# Editing a nanobody against ribosomal protein eL22-like 1

The nanobody covers a surface of amniote ribosomal protein eL22-like 1 made of loops and neighboring stretches of helix. This surface offers a cluster of aromatic and aliphatic side chains, several acidic residues, and backbone groups available for hydrogen bonding.

Target sequence: MAPQKDKKPKKSTWRFHLDLTHPVEDGIFDSGNFEQFLREKVKVNGKTGNLGNVVHIERLKNKITVVSEKQFSKRYLKYLTKKYLKKNNLRDWLRVVASDKETYELRYFQISQDEDGSESED

Starting nanobody: EVQLVESGGGLVQTGGSLRLSCTASGSLLDFLIMGWYRQVPGTQYELVAGIPLSGKTFYEDSVKGRFTISRDNAKNTLYLQMNSLKPEDTGMYYCAGYNPVTRENSWGQGTQVTVSS

The two are predicted to dock like this:
């Protein structure tokens, strides 16, 4: 009897966005390099480098869209994005902030507790 | 290894002004972004203001309208003009820059700003 929470009409497909516009336009972030990082690091069946037809990563201007035919969480995308920022020593400048249910954006570092919000909001 | 050296800190009364300077041993144009961080007693380090190569400056909300970041590329110097200072602005101020070639941050040793009531 449990309702299908979080599984709307798109039950077999997960789609999330990363808005990189501000840091890319300011010259601090290389969206092409980040896109390649995602292609290399996203795991499918526990293995990286094997997107096949299961995960599609697309970059249009300064927004990256990840579409997955297997279960893929928004939080996993945040984790990978944070990993990229750490690898490139950009965590001192950029934060991954939820802008809506399906989208993260990169914003400049803030002191506030905005990052400590729940997964549904942040 | 670009060295960053801050100066211009000191003691000032509430409502006063200070201008911080950060002089680099090399070109500021080697940094994709430069900025000022501070540690106010009892808080975490916070990015106060930043200036990317684009020149589109950004500020933390509590300093917006009071602080102005700028740079003089000919003098390899980054500035932070601080007006209408409040006791809450008391802290150690650090200059920082991100080099995209080395993918490393350069940091100064800091300059103390103390705002008295």
């Amino acid at each position: 009897m449990a309702p299908q929470k979080d599984k709307k009409p798109k039950k077999s497909t997960w789609r999330f966005h990363l808005d990189l516009t501000h840091p890319v336009e300011d010259g601090i972030f290389d969206s092409g390099n980040f896109e390649q990082f995602l292609r290399e690091k996203v795991k499918v069946n526990g293995k990286t480098g094997n997107l096949g037809n299961v995960v599609h990563i697309e970059r249009l201007k300064n927004k990256i869209t990840v579409v997955s035919e297997k279960q893929f969480s928004k939080r996993y995308l945040k984790y990978l994005t944070k990993k990229y920022l750490k690898k490139n020593n950009l965590r001192d400048w950029l934060r991954v902030v939820a802008s809506d249910k399906e989208t993260y954006e990169l914003r400049y570092f803030q002191i506030s507790q905005d990052e400590d919000g729940s997964e549904s909001e942040d | 290894e670009v060295q960053l050296v801050e100066s211009g800190g000191g003691l000032v009364q509430t409502g006063g002004s200070l201008r911080l300077s950060c002089t680099a041993s090399g070109s500021l144009l080697d940094f994709l972004i430069m900025g000022w961080y501070r540690q106010v007693p009892g808080t975490q380090y916070e990015l106060v203001a930043g200036i990317p190569l684009s020149g589109k400056t950004f500020y933390e909300d509590s300093v917006k309208g009071r602080f102005t970041i700028s740079r003089d590329n000919a003098k390899n110097t980054l500035y932070l003009q601080m007006n209408s200072l409040k006791p809450e602005d008391t802290g150690m101020y650090y200059c920082a820059g991100y080099n995209p070639v080395t993918r490393e941050n350069s940091w100064g040793q800091g300059t103390q700003v103390t705002v008295s009531s």

Numbering runs sequentially along each chain and follows no antibody scheme. The target's nonpolar cluster comprises Ile28, Leu90, Trp93, Tyr108 and Phe109, all in loops. Its helical Glu25 and Asp26 form an acidic patch, while Asn88, Asn89 and Asp92 supply further polar groups.

At the start, the binder's CDR1 lies against target Gly27 and Ile28, CDR2 faces the acidic patch, and CDR3 follows the stretch from target Asn88 to Trp93. The binder's framework also takes part, through Tyr37 and Leu47.

All structures and outcomes here are computed rather than measured, with binding judged in silico by how a model scores the interface. Each mutant is compared with the parent sequence, meaning the best design up to that point.

## 1. A96H

The mutant carrying A96H in CDR3 ranks lower than the parent sequence. Binder Ala96 rests against target Trp93, and with histidine there the model finds no reliable pose. A plausible reading is that a space suited to a methyl group cannot take a larger, polar ring.

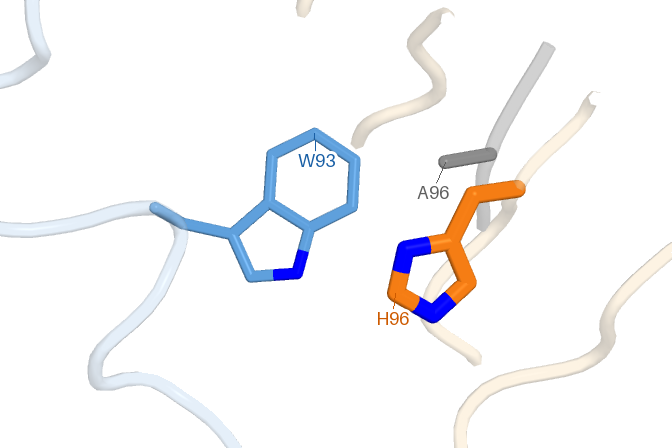
A96H is shown beside target Trp93, with the old side chain gray, the new one orange and the target blue, as in all close-ups. These views use one predicted model apiece and draw its polar contacts as dashes; only those that persist from model to model count as bonds in the text.

## 2. F58G and Y98F

Together, F58G in CDR2 and Y98F in CDR3 are predicted to be harmful. In the parent sequence, Phe58 leans on target Tyr108, while binder Tyr98 hydrogen-bonds to the backbone of target Asn88 and packs against Asn88, Asn89, Leu90 and Trp93. One edit removes a ring and the other a hydroxyl. The mutant's placement is uncertain, and the two effects cannot be separated.

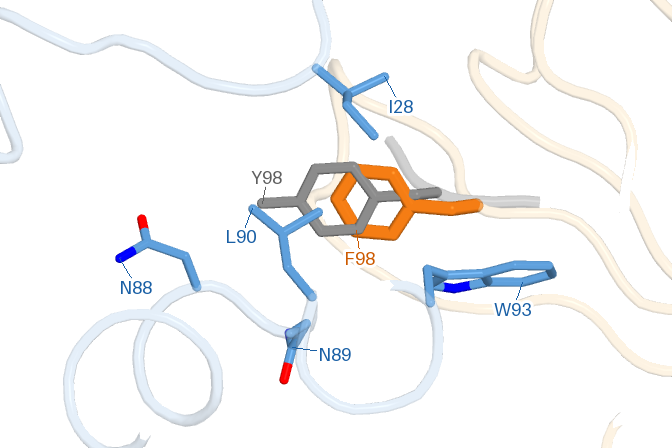
Y98F is shown among target Ile28, Asn88, Asn89, Leu90 and Trp93.

## 3. F58V and R103Y

Pairing F58V with the CDR3 edit R103Y gives a mutant that is inferior by the score. Binder Arg103 originally hydrogen-bonds to target Asn88 and, through its own backbone, to target Asn89. Tyrosine may not reproduce the side-chain bond, and valine offers target Tyr108 less surface than phenylalanine does. There is no dependable pose in which to check either idea.

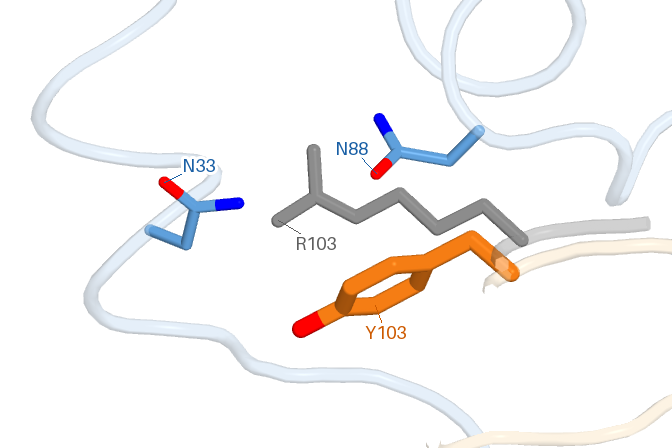
R103Y appears with target Asn33 and Asn88.

## 4. K56G and F58G

With K56G and F58G, both in CDR2, the design ranks worse. The edits remove the lysine that forms a salt bridge with target Glu25 and the ring that meets target Tyr108. The glycines could also loosen the binder's backbone, although the model cannot place this mutant with confidence.

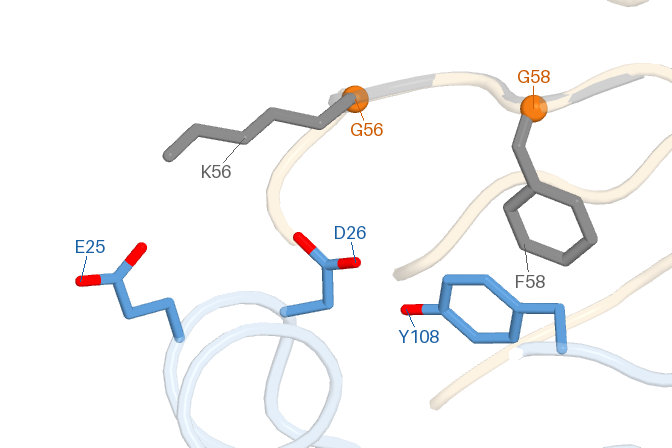
F58G and K56G are laid onto the parent sequence's pose, near target Glu25, Asp26 and Tyr108.

## 5. S54T and K56R

The CDR2 edits S54T and K56R rank higher, and both enter the parent sequence. Binder Ser54 hydrogen-bonds to target Asp26, whereas Thr54 packs against it. The salt bridge from binder position 56 moves from target Glu25 to Asp26. Arginine's broad, flat guanidinium group suits a carboxylate and may explain the gain, but threonine could contribute too.

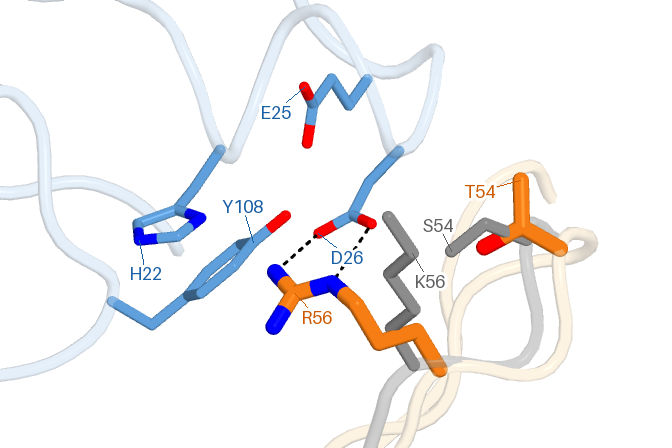
K56R and S54T are drawn with target His22, Glu25, Asp26 and Tyr108.

## 6. R56S

On its own, R56S is predicted to be harmful. The salt bridge to target Asp26 disappears, and the short, neutral serine only grazes that residue. Because no other edit is present, this supports a real role for binder Arg56 in the modelled interface, probably through its reach and charge.

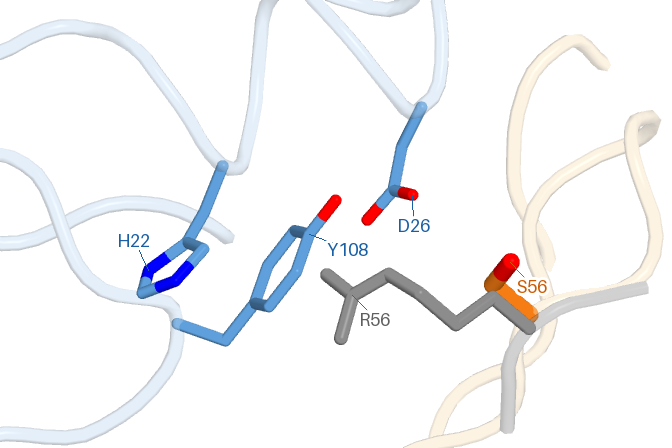
R56S is shown near target His22, Asp26 and Tyr108.

## 7. R56K and R103S

The combination of R56K and R103S ranks lower. Binder Lys56 keeps the positive charge but makes only marginal contact with target Asp26. Binder Ser103 retains the hydrogen bond to target Asn89, which uses the binder's backbone. The lost salt bridge is the visible difference, suggesting that charge alone is insufficient, though a cost from R103S remains possible.

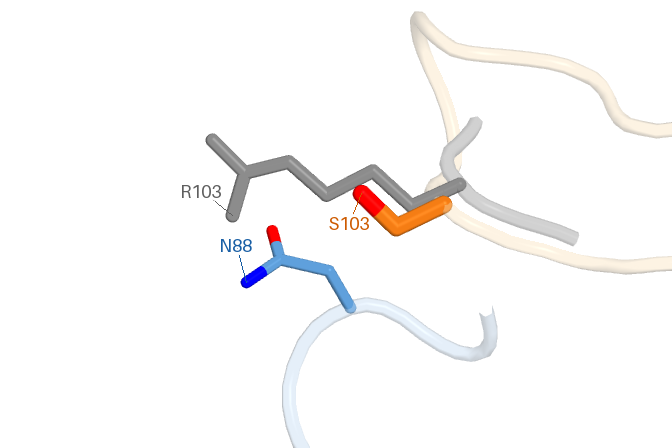
R103S is drawn beside target Asn88.

## 8. R56Y

The R56Y mutant is far inferior by the score. Tyrosine cannot replace arginine's salt bridge with target Asp26, and no trustworthy pose emerges. Serine also loses the charge but at a smaller cost, so the rigid, bulky ring may add a problem of fit.

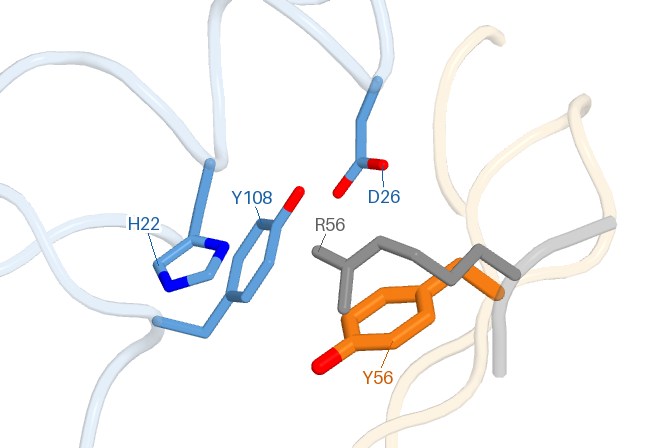
R56Y appears with target His22, Asp26 and Tyr108.

## 9. L29S and F58G

Combining L29S in CDR1 with F58G makes the design rank worse. Binder position 29 has no persistent target contact with either side chain. Binder Phe58 lies against both target Tyr108 and Phe109 in the current parent sequence, whereas glycine merely brushes Phe109. Binder Glu60 also loses its packing against target Phe109. Poorer coverage of the aromatic pair is a likely cause, although L29S could affect its own loop.

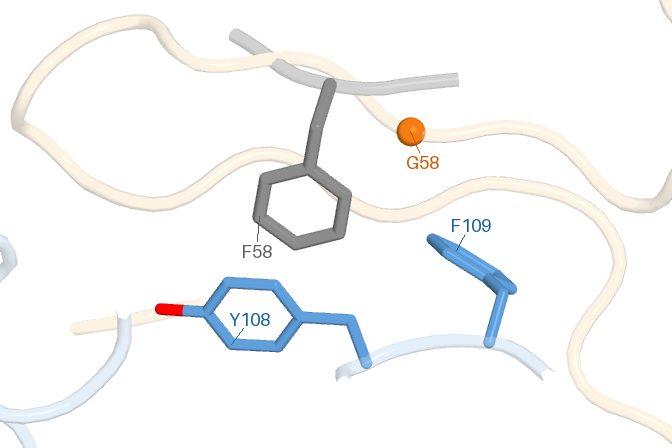
F58G is shown next to target Tyr108 and Phe109.

## 10. F58A

F58A alone is inferior by the score. Alanine still touches target Tyr108 and Phe109, so the contact partners do not explain the drop. Presumably a methyl group buries less of those rings than phenylalanine does. A contact can survive an edit and still lose much of its value.

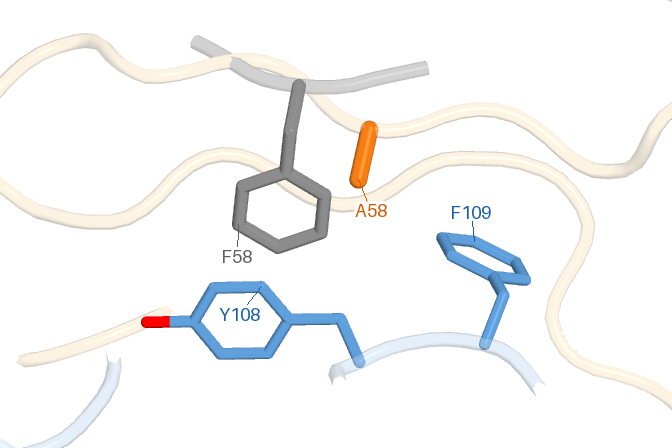
F58A is drawn with target Tyr108 and Phe109.

## 11. I33Q and N105H

I33Q in CDR1 and N105H in CDR3 are together predicted to be very harmful. Binder Ile33 nestles against target Ile28, Trp93 and Tyr108. Binder Asn105 hydrogen-bonds to target Asp92, Trp93 and the backbone of Asn89. Glutamine brings polarity to a nonpolar site, and histidine changes the hydrogen-bond geometry. Either could matter, and the mutant's pose is unresolved.

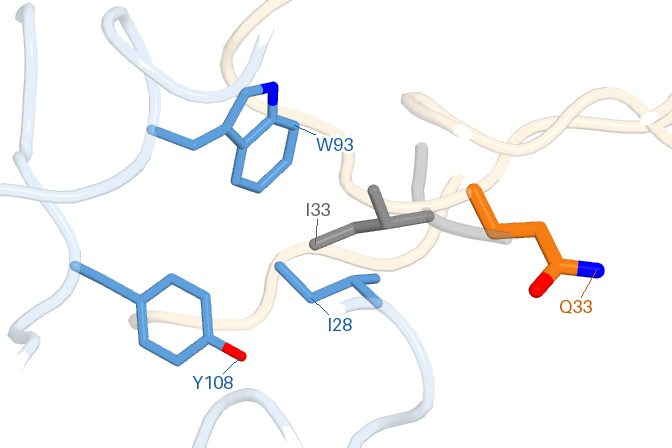
I33Q is shown among target Ile28, Trp93 and Tyr108.

## 12. N99R and E104R

The mutant with N99R and E104R in CDR3 is superior by the score and becomes the parent sequence. Binder position 99 has no lasting target contact before or after, and position 104 only skims target Asn89 in both designs. The contacts therefore do not explain the gain. The loop becomes more positive, which might alter its conformation or its longer-range electrostatics.

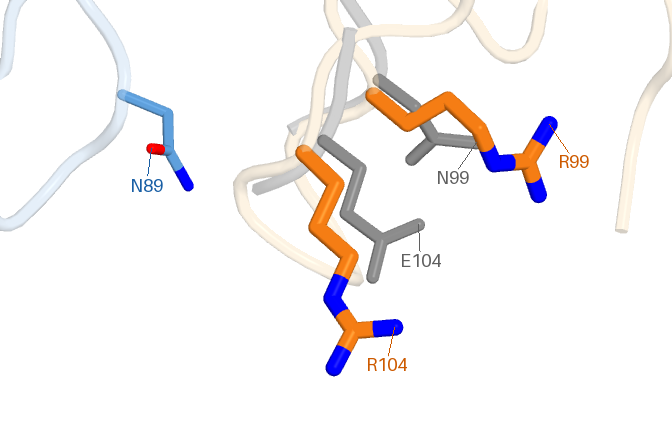
E104R and N99R appear with target Asn89.

## 13. L32F and G35A

The CDR1 edits L32F and G35A are predicted to be harmless, ranking about level with the parent sequence, and are not kept. Light contacts become firmer, with binder Phe32 against target Gly27 and binder Ala35 against target Trp93. Binder Thr54 gains a hydrogen bond to target Asp26, and binder Tyr98 reaches target Ile28. However, binder Tyr37 and Leu47 lose their packing on target Trp93, and binder Asn105 loses its bond to target Asp92. The gains and losses appear to cancel.

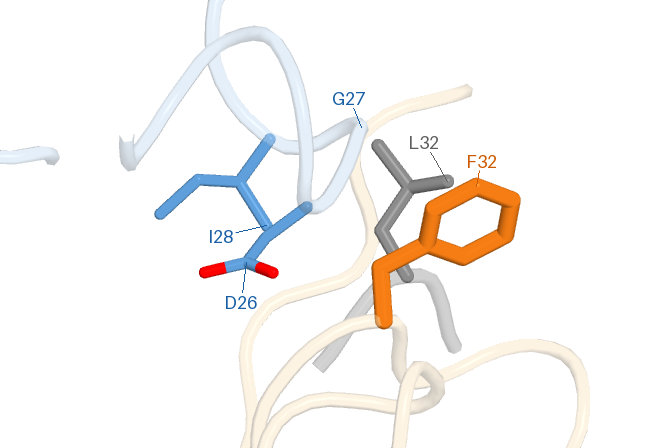
L32F is shown beside target Asp26, Gly27 and Ile28.

## 14. A96F and N105Y

With A96F and N105Y, the design ranks far lower. Both CDR3 positions meet target Trp93 in the parent sequence, alanine by packing and asparagine as part of its hydrogen-bond network. Large rings probably crowd this region, in keeping with A96H. The model settles on no convincing pose, and neither edit can be singled out.

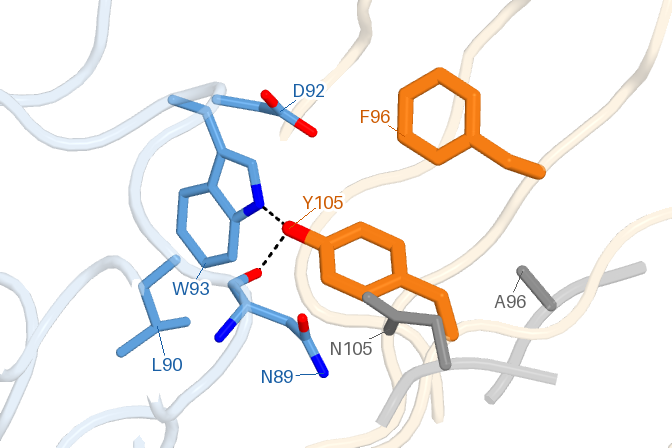
N105Y and A96F are drawn with target Asn89, Leu90, Asp92 and Trp93.

## 15. I33F and R56H

The I33F and R56H mutant ranks much worse. Phenylalanine keeps binder position 33 nonpolar but may be the wrong shape for target Ile28, Trp93 and Tyr108. Histidine is shorter than arginine and mostly neutral, making it a poor substitute in the salt bridge to target Asp26. Without a reliable pose, both explanations remain inferences.

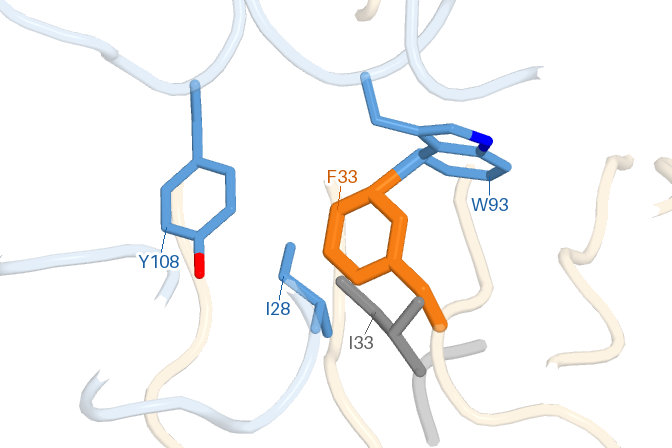
I33F appears among target Ile28, Trp93 and Tyr108.

## 16. R56S and R99L

R56S together with R99L is inferior by the score. Serine again reduces the salt bridge with target Asp26 to a glancing contact, while neither arginine nor leucine at binder position 99 steadily engages the target. R56S is unfavorable alone in mutant 6 and could account for this result, leaving the effect of R99L unknown.

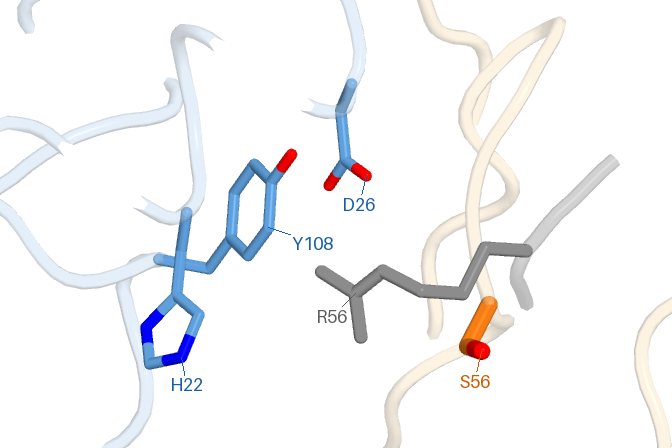
R56S is drawn near target His22, Asp26 and Tyr108.

## 17. P100R

The CDR3 edit P100R ranks better and is carried into the parent sequence. Neither proline nor arginine makes a stable target contact here, so direct interactions offer no explanation. Removing proline's backbone constraint may let the loop settle differently, or the added positive charge may act at a distance.

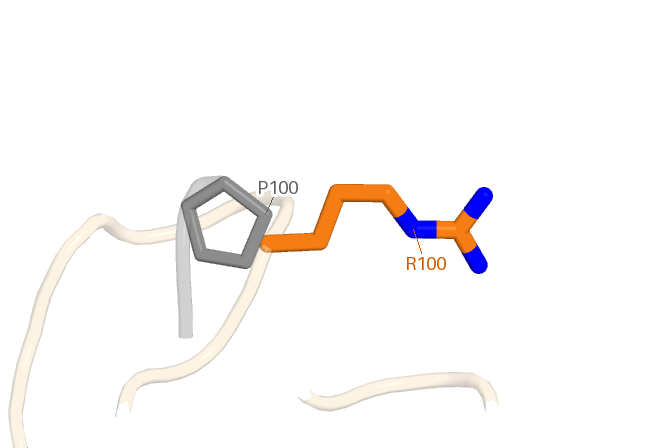
P100R is shown with no target residue close enough to be drawn.

## 18. L32I and N105L

Combined, L32I and N105L are predicted to be strongly harmful. Binder Ile32 keeps leucine's contact with target Ile28 and adds Gly27. Binder Leu105 lies against target Trp93 but loses asparagine's hydrogen bonds to that residue and to the backbone of target Asn89.

The pose shifts, separating binder Leu47 from target Phe109 and binder Ala96 from target Trp93. Binder Tyr37 switches its hydrogen bond from the backbone of target Asp92 to the side chain. A new bond from binder Thr54 to target Asp26, and packing of binder Arg56 against target His22, do not compensate. Losing the asparagine is the likelier cause, though it is not isolated.

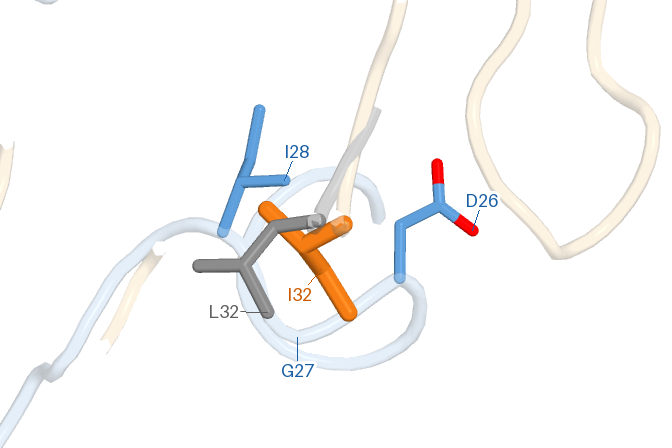
L32I appears beside target Asp26, Gly27 and Ile28.

## 19. P52R

P52R in CDR2 ranks far worse. Binder Pro52 sits against target Asp26, while its replacement forms a salt bridge there and contacts target Tyr108. The pose moves, and binder Arg103 gains hydrogen bonds to the backbone of target Gly27 and Ile28. Meanwhile, target Asp26 loses its salt bridge with binder Arg56 and its packing with Thr54, and binder Glu60 leaves target Phe109. The new arginine seems to displace the existing one at the expense of the wider fit.

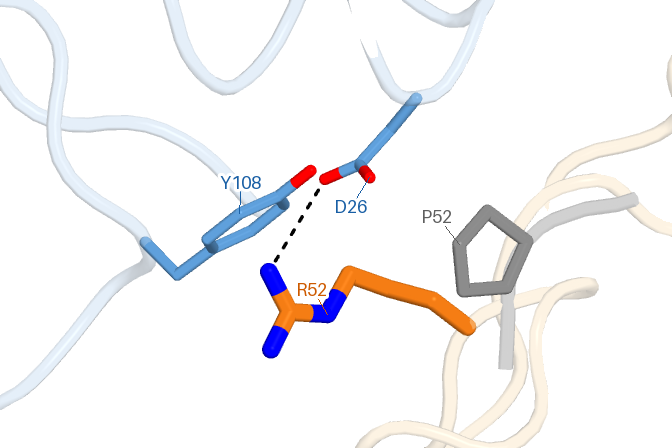
P52R is shown with target Asp26 and Tyr108.

## The best design and what the target favors

Mutant 17 is the best design overall. It carries S54T, K56R, N99R, P100R and E104R, ranks far higher than the starting nanobody, and has a confidently predicted interface.

Final sequence: EVQLVESGGGLVQTGGSLRLSCTASGSLLDFLIMGWYRQVPGTQYELVAGIPLTGRTFYEDSVKGRFTISRDNAKNTLYLQMNSLKPEDTGMYYCAGYRRVTRRNSWGQGTQVTVSS

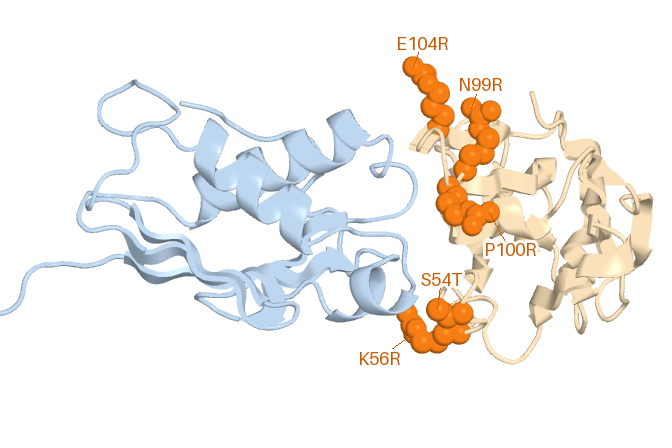
The whole final complex is shown with the target pale blue, the binder pale orange and the side chains that differ from the start as orange spheres.

The predictions favor a binder that fits closely around target Trp93. On the binder, this means a branched, nonpolar Ile33, a small Ala96, and packing from Tyr37, Leu47 and Tyr98. The two tyrosines also hydrogen-bond to the target backbone, at Asp92 and Asn88 respectively. A compact amide at binder position 105 suits target Trp93 and the backbone of Asn89, although the evidence for positions 33, 98 and 105 comes from paired edits, and Tyr37 and Leu47 are untested.

At target Asp26, the favored arrangement is binder Arg56 forming the salt bridge, with compact Pro52 and Thr54 alongside. Target Tyr108 and Phe109 are best covered by the full ring of binder Phe58. Arginines at binder positions 99, 100 and 104 accompany higher rankings, for reasons the contacts do not reveal.

The predictions argue against bulky replacements at binder positions 96 and 105, shrinking Phe58, replacing Arg56, or adding a competing arginine at position 52. They favor weighing any new contact against the contacts it displaces.